The starting design is a 113-residue nanobody directed at an FeS cluster biogenesis domain-containing protein from Paenibacillus, whose sequence here may be a single domain. Nothing is measured in the laboratory: every structure and binding effect is a computational prediction.

Target: MMIQLTEAAEQKLKGKLSNSPGVIRLIHDSEGCGCVMSAVPGLEIIEQPGENDVALDTKASYPIYMSRNHEVFFEEALMLDLNSSGLHFRLSSTGQTYSTNVKLVDRRLKA

Starting nanobody: QVQLQESGGGLVQPGGSLRLSCAASGTSSSLKDMGWYRQAPGKERELVASIFSRGSTLYAESVEGRFTISRDNVKNTLYLQMNSLKPEDTAMYYCRDYMRHSWGQGTQVTVSS

Predicted starting complex, target first:
């Protein structure tokens, strides 16, 4: 499974990582509704990958992870771009667009 | 604003080849993250190929091994080399600039005997 980033998406994520340790994780977020069919893709910044996280194949300048549990929700070849507003991300595969409003949440907060 | 102009479409027999071009104007910046999309009658527009600023590429499964996307940053031109064309490749082909959220007007490719 691979993900390629446009320069705009890569630069925005790099800006959020900035001077703090962290890695990017792509998720299939079902936590808010408890319903797998209503889940949406999301991006997280986490301090380090967990035991169940795998690195996606990418040419990006930093690693991008996904939980093994979430692989079934995504196709093999993914692309991440910024949406037209530049505020959120557009996630697609070679076959479909998953979302044009993928949000980034920094989970590195200890409280 | 960038202006994208596709060319190189036409009528070709099955098994033939075409090379599409997408010329960019209205910007002094080089092309970076670009893609080719296509739309057949009665179908949604679909991704054919993308090329990224770091040089990586993505292809739709239906065209992998037959089509090659490339970019010439000196000429600000995106290319799609289409080999072993099939009737299923008949569509309007569109160039896209991802960073600028821009589309070309399209060029028709028709594969028919």
């Amino acid at each position: 499974m691979m993900i390629q980033l446009t320069e705009a998406a890569e630069q925005k994520l790099k800006g959020k990582l900035s001077n703090s340790p962290g890695v990017i994780r792509l998720i299939h977020d079902s936590e808010g509704c408890g319903c797998v069919m209503s889940a949406v893709p999301g991006l997280e910044i986490i301090e380090q990958p967990g035991e169940n996280d795998v690195a996606l194949d990418t040419k990006a300048s930093y690693p991008i992870y996904m939980s093994r549990n979430h692989e079934v929700f995504f196709e093999e070849a993914l692309m991440l771009d910024l949406n037209s507003s530049g505020l959120h991300f557009r996630l697609s595969s070679t076959g479909q667009t998953y979302s044009t409003n993928v949000k980034l949440v920094d989970r590195r907060l200890k409280a | 604003q960038v202006q994208l102009q596709e060319s190189g479409g036409g009528l070709v027999q099955p098994g033939g080849s075409l090379r599409l071009s997408c010329a960019a104007s209205g910007t002094s910046s080089s092309l970076k993250d670009m893609g080719w999309y296509r739309q057949a009658p009665g179908k949604e527009r679909e991704l054919v190929a993308s090329i990224f600023s770091r040089g990586s590429t993505l292809y739709a499964e239906s065209v992998e091994g037959r089509f090659t996307i490339s970019r010439d940053n000196v000429k600000n031109t995106l290319y799609l080399q289409m080999n072993s064309l099939k009737p299923e490749d008949t569509a309007m082909y569109y160039c896209r600039d991802y960073m600028r959220h821009s589309w070309g007007q399209g060029t028709q490719v028709t594969v028919s005997s």

Residues are numbered sequentially along each chain, without an antibody numbering scheme, and all mutations are in the nanobody. In CDR2, F52 lies across target Q4, L5, T6 and M79, and L58 rests against target M2 and Q4. S56 hydrogen bonds to target Q4, while R54 forms a salt bridge with target E10 and touches K59. In CDR1, K32 pairs with the charge of target E7, and D33 hydrogen bonds to that residue's backbone. From CDR3, Y98 meets target T6 and M79, and H101 reaches target N83 and S84. Framework L47 leans on target T94.

The first design, S56A in CDR2, is expected to hurt badly. Alanine lacks the hydroxyl that bonds to target Q4, and no reliable binding arrangement emerges. The starting interface may depend on that bond, though this need not hold in other surroundings.

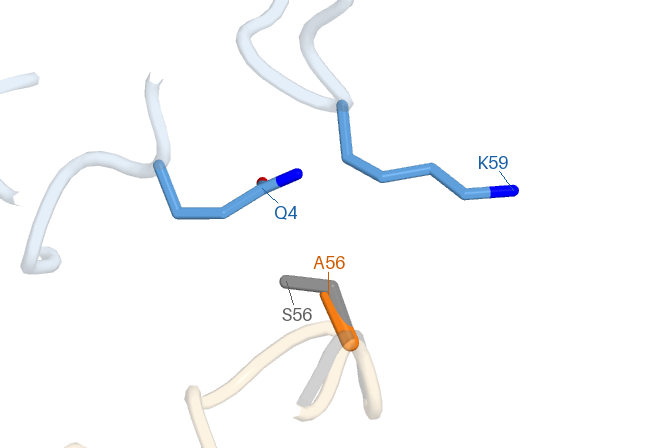
S56A overlaid on the earlier pose near target Q4 and K59, with the old side chain gray, the new one orange and target residues blue. Each close-up shows one of several predicted models, with close polar atoms joined by dashes; the description keeps to bonds found in a majority of the models.

With R54L, also in CDR2, predicted affinity falls sharply. The salt bridge to target E10 is no longer possible, and the complex becomes uncertain. A purely hydrophobic side chain probably fits poorly between the charges of target E10 and K59.

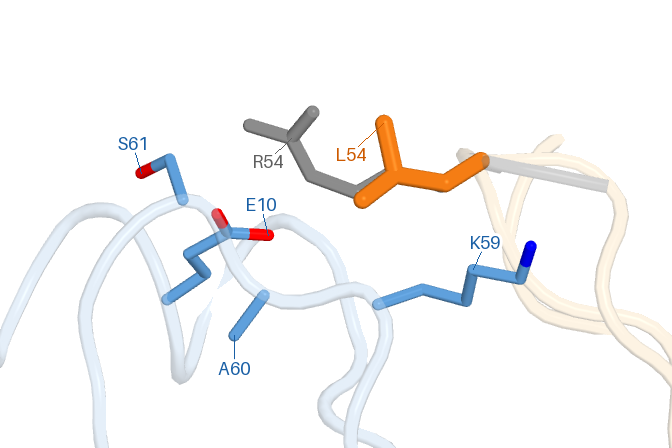
R54L overlaid on the earlier pose near target E10, K59, A60 and S61.

L58W is computed to be strongly unfavorable. The leucine fits against the strand carrying target M2 and Q4, whereas the tryptophan variant has no dependable placement. Its large, rigid ring may not suit that space.

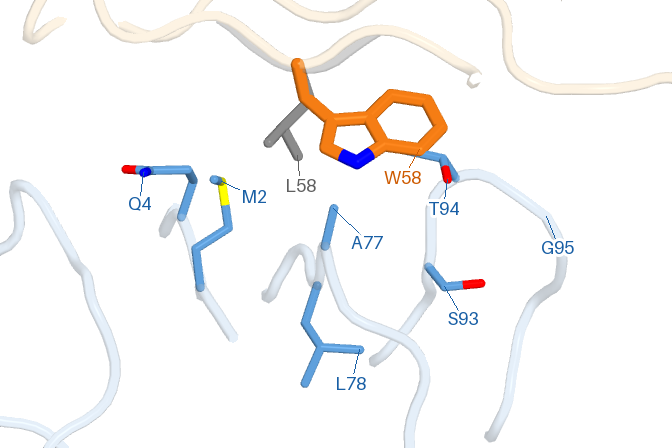
L58W overlaid on the earlier pose near target M2, Q4, A77 and T94.

S53F, in CDR2, is expected to help greatly. Serine only grazes target E7, but phenylalanine spreads over target T6, E7 and E10, where a loop enters a helix. Even glutamates have nonpolar carbons along their side chains, and covering these plausibly explains the gain. This design becomes the running best.

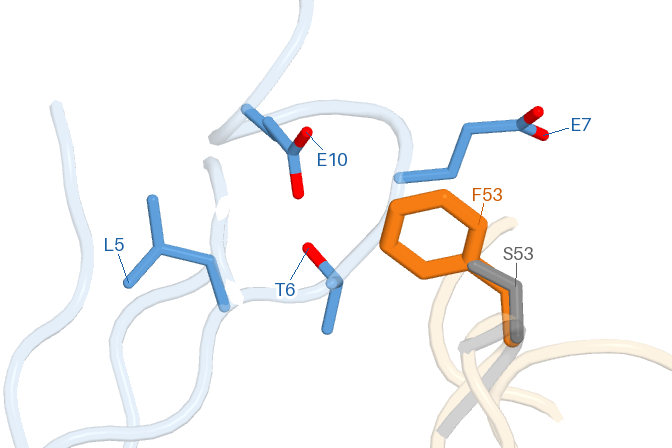
S53F beside target L5, T6, E7 and E10.

Combining F53L and L58F makes predicted affinity drop steeply. One mutation removes the ring over target T6, E7 and E10, and the other puts a ring against target M2 and Q4. The binder's position is unresolved, and either could be responsible.

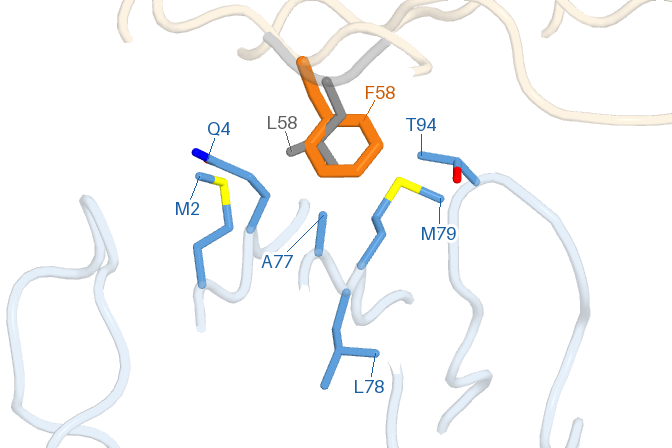
L58F near target M2, Q4, A77 and M79.

R54Y with L58S is computed to be unfavorable, and the binder adopts a different pose. Y54 hydrogen bonds to target E10 in place of the salt bridge and lies against target K14 and Y62. S58, away from target M2 and Q4, merely brushes target R108. The new contacts apparently do not compensate for those lost.

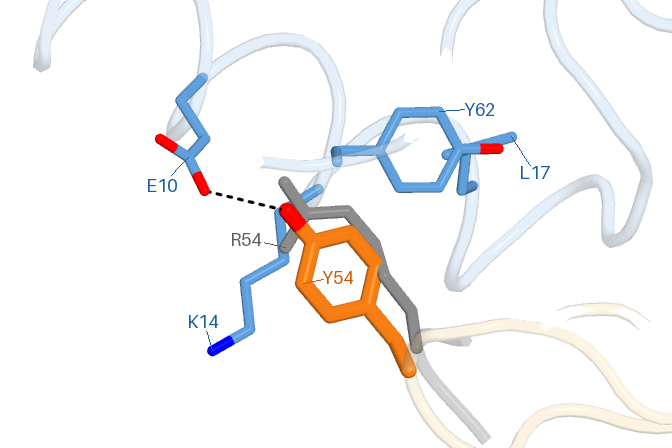
R54Y near target E10, K14, L17 and Y62, with the old binder laid onto the new pose.

The pair F53R and L58F is expected to hurt severely. Arginine might seem a match for target E7 and E10, but no trustworthy complex forms. Since L58F again accompanies the loss of F53, neither mutation can be judged alone.

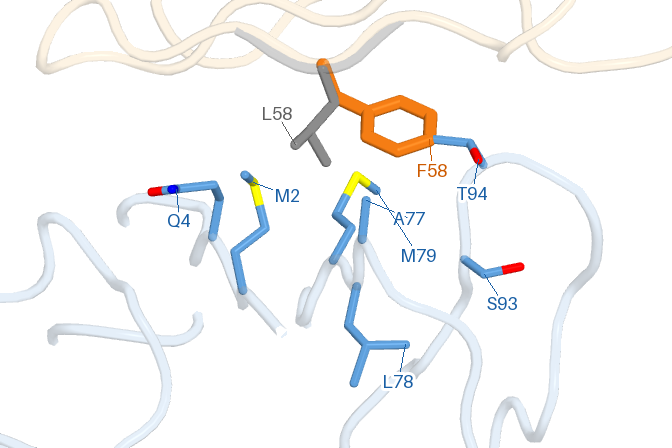
L58F overlaid on the earlier pose near target M2, Q4, A77 and M79.

Predicted affinity falls a long way with S56Y. A small residue bonded to target Q4 gives way to a bulky ring, and the model cannot place the binder with certainty. Tyrosine keeps a hydroxyl but holds it much farther out, so crowding is a likely cause.

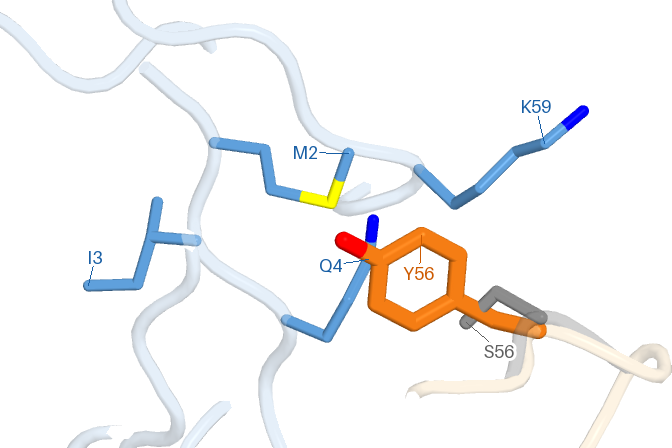
S56Y overlaid on the earlier pose near target M2, I3, Q4 and K59.

R54N leaves predicted affinity about unchanged. The salt bridge to target E10 disappears, but asparagine hydrogen bonds to the backbone of target K59, and binder S56 now touches K59 too. A short polar residue can apparently substitute for the charge. The running best keeps R54.

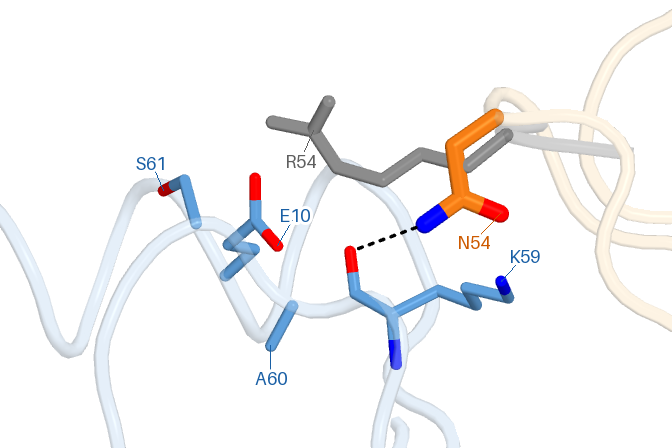
R54N near target E10, K59, A60 and S61.

Together, F53S and Y98F are computed to be highly unfavorable. The first undoes the earlier gain, the second removes the hydroxyl from the CDR3 ring against target T6 and M79, and the pose becomes unreliable. The starting design has a defined pose with S53, which suggests that the hydroxyl matters too, although the contacts do not show why.

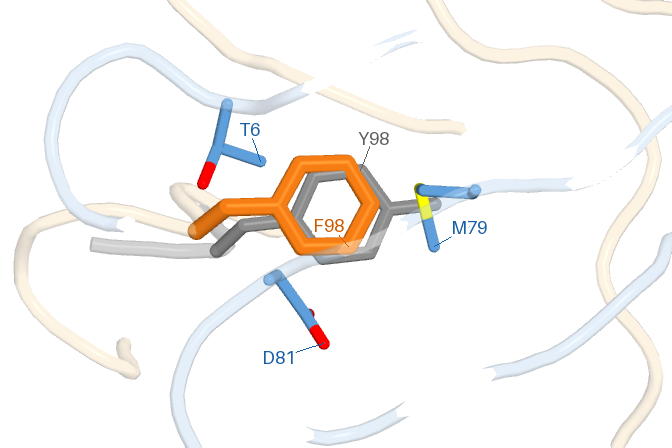
Y98F near target T6, M79 and D81.

F53S with H101R is expected to hurt considerably. The ring over the target helix is again lost, and a long cation replaces the CDR3 histidine against target S84. No clear arrangement results. As this is simply the starting sequence plus H101R, arginine may be a liability here.

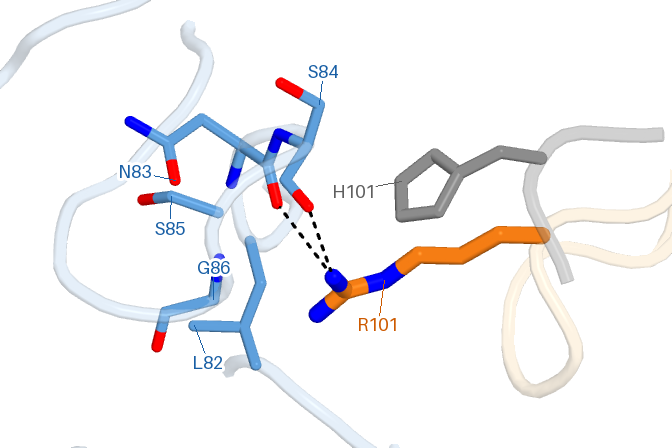
H101R near target L82, N83, S84 and S85.

For D33E in CDR1, the fall in predicted affinity is large. Aspartate sits against target T6 and bonds to the backbone of target E7, while the glutamate variant finds no convincing fit. The charge is the same, so the extra carbon probably spoils the bond's geometry.

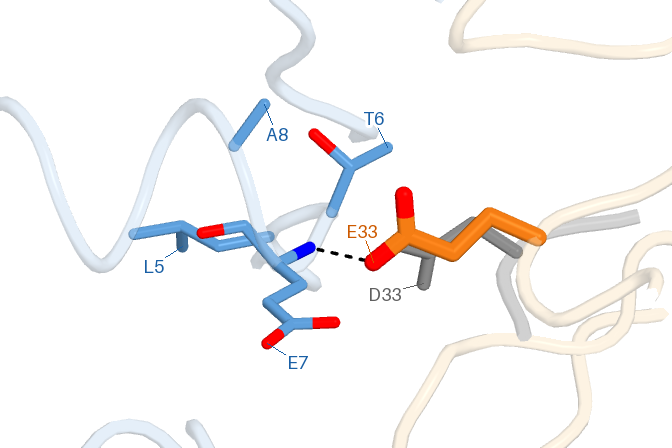
D33E near target L5, T6, E7 and A8.

F52W plus F53M is computed to be very unfavorable. The ring over target Q4, L5, T6 and M79 grows, and its neighbor becomes a flexible chain. The binding mode is left in doubt, and crowding at 52, poorer coverage at 53, or both could be the cause.

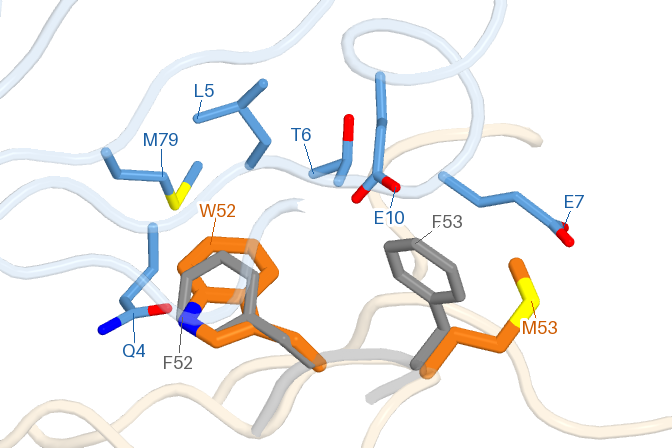
F52W and F53M overlaid on the earlier pose near target Q4, T6, E7, E10 and M79.

Predicted affinity rises with S50A in CDR2. Serine makes only marginal contact with target M79, and alanine has no persistent target contact, though binder S56 gains one with target K59. These contacts do not readily explain the benefit, which may come from a subtle settling of the loop. The running best now carries A50 and F53.

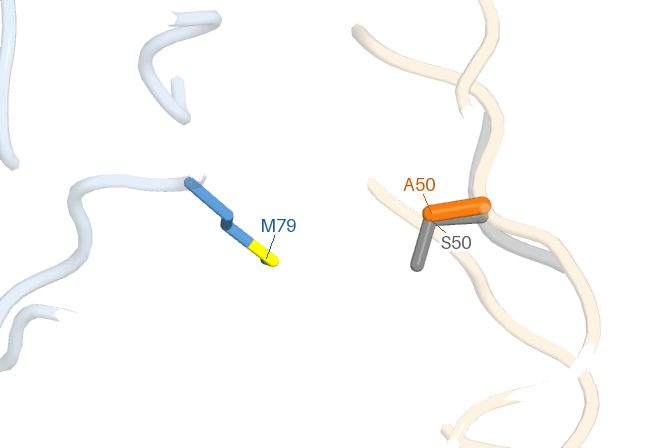
S50A near target M79.

Introducing F52L and L58V is expected to hurt greatly. Both shrink side chains that cover target strand residues, including Q4 and M79, and no secure pose remains. The hydrophobic contact may become too sparse, but the two effects cannot be separated.

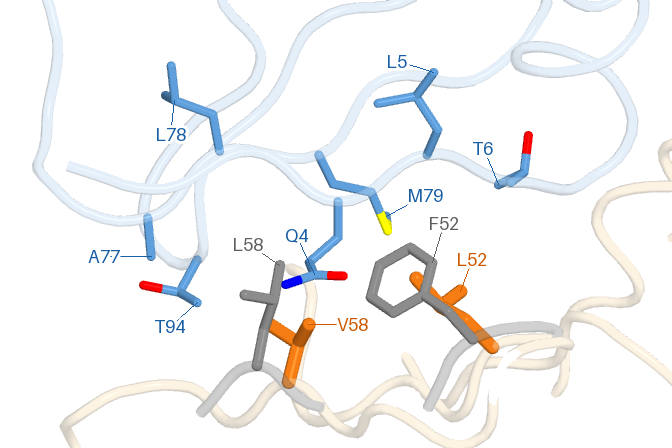
F52L and L58V near target Q4, L5, T6 and M79.

R54N together with S56A is computed to be favorable. N54 trades the target E10 salt bridge for a hydrogen bond to the target K59 backbone. A56 gives up the bond to target Q4 but stays against Q4 and K59, and binder L47 gains a backbone-to-backbone hydrogen bond with target T94. Earlier, R54N was neutral and S56A very damaging in the predictions, so their effects seem to depend on each other or on the mutations since retained. Both join the running best.

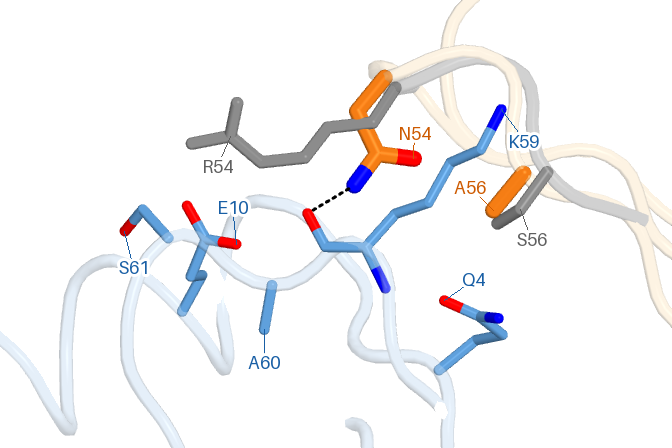
R54N and S56A near target Q4, E10, K59 and A60.

With T57P in CDR2 and Y98W in CDR3, predicted affinity falls. Proline loses threonine's slight contact with target M2 and Q4, and tryptophan keeps target T6 but leaves M79. Binder L47 and L58 pick up target M79 and A77, respectively. However, the bond from L47 to target T94 goes, as do the contacts of L58 with target M2 and of H101 with target S84. Either mutation could drive this rearrangement, and neither is kept.

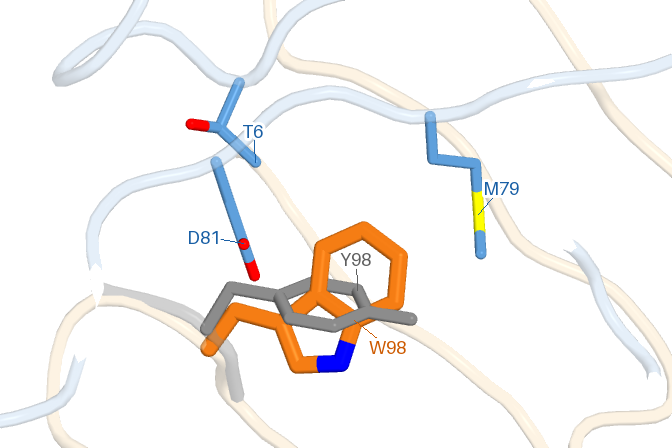
Y98W near target T6, M79 and D81.

The best design overall carries S50A, S53F, R54N and S56A. Its interface is modelled with confidence, and its predicted affinity is far above that of the start.

Final nanobody: QVQLQESGGGLVQPGGSLRLSCAASGTSSSLKDMGWYRQAPGKERELVAAIFFNGATLYAESVEGRFTISRDNVKNTLYLQMNSLKPEDTAMYYCRDYMRHSWGQGTQVTVSS

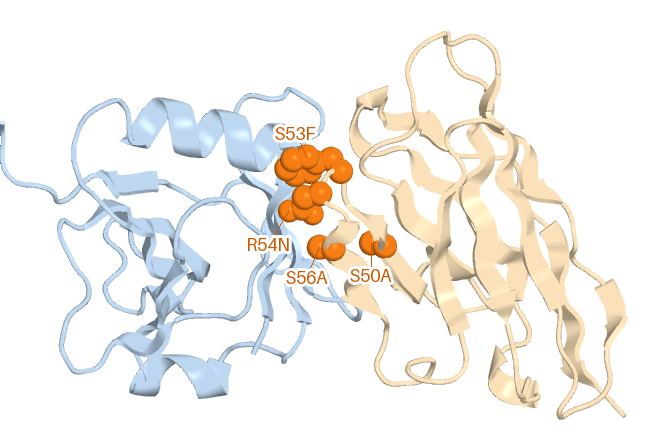
The whole final complex, with the target pale blue, the binder pale orange and side chains that differ from the start as orange spheres.

For this target, the predictions favor a binder that closely covers the stretch from M2 to E10 and nearby M79. Phenylalanine at binder position 53, over target T6, E7 and E10, gives the largest single gain. F52, L58 and Y98 supply the neighboring hydrophobic contact, and every design that alters one of them fares worse, though mostly alongside another mutation. K32 provides a positive charge for target E7, and the short D33 reaches its backbone. L47 and H101 hold the edges at target T94 and S84.

The predictions also favor alanine at 50, a polar residue at 54 that reaches target E10 or the K59 backbone, and a small residue at 56, where alanine succeeds only in the company of A50, F53 and N54. They argue against leucine at 54, bulky rings at 56 or 58, and lengthening the acid at 33.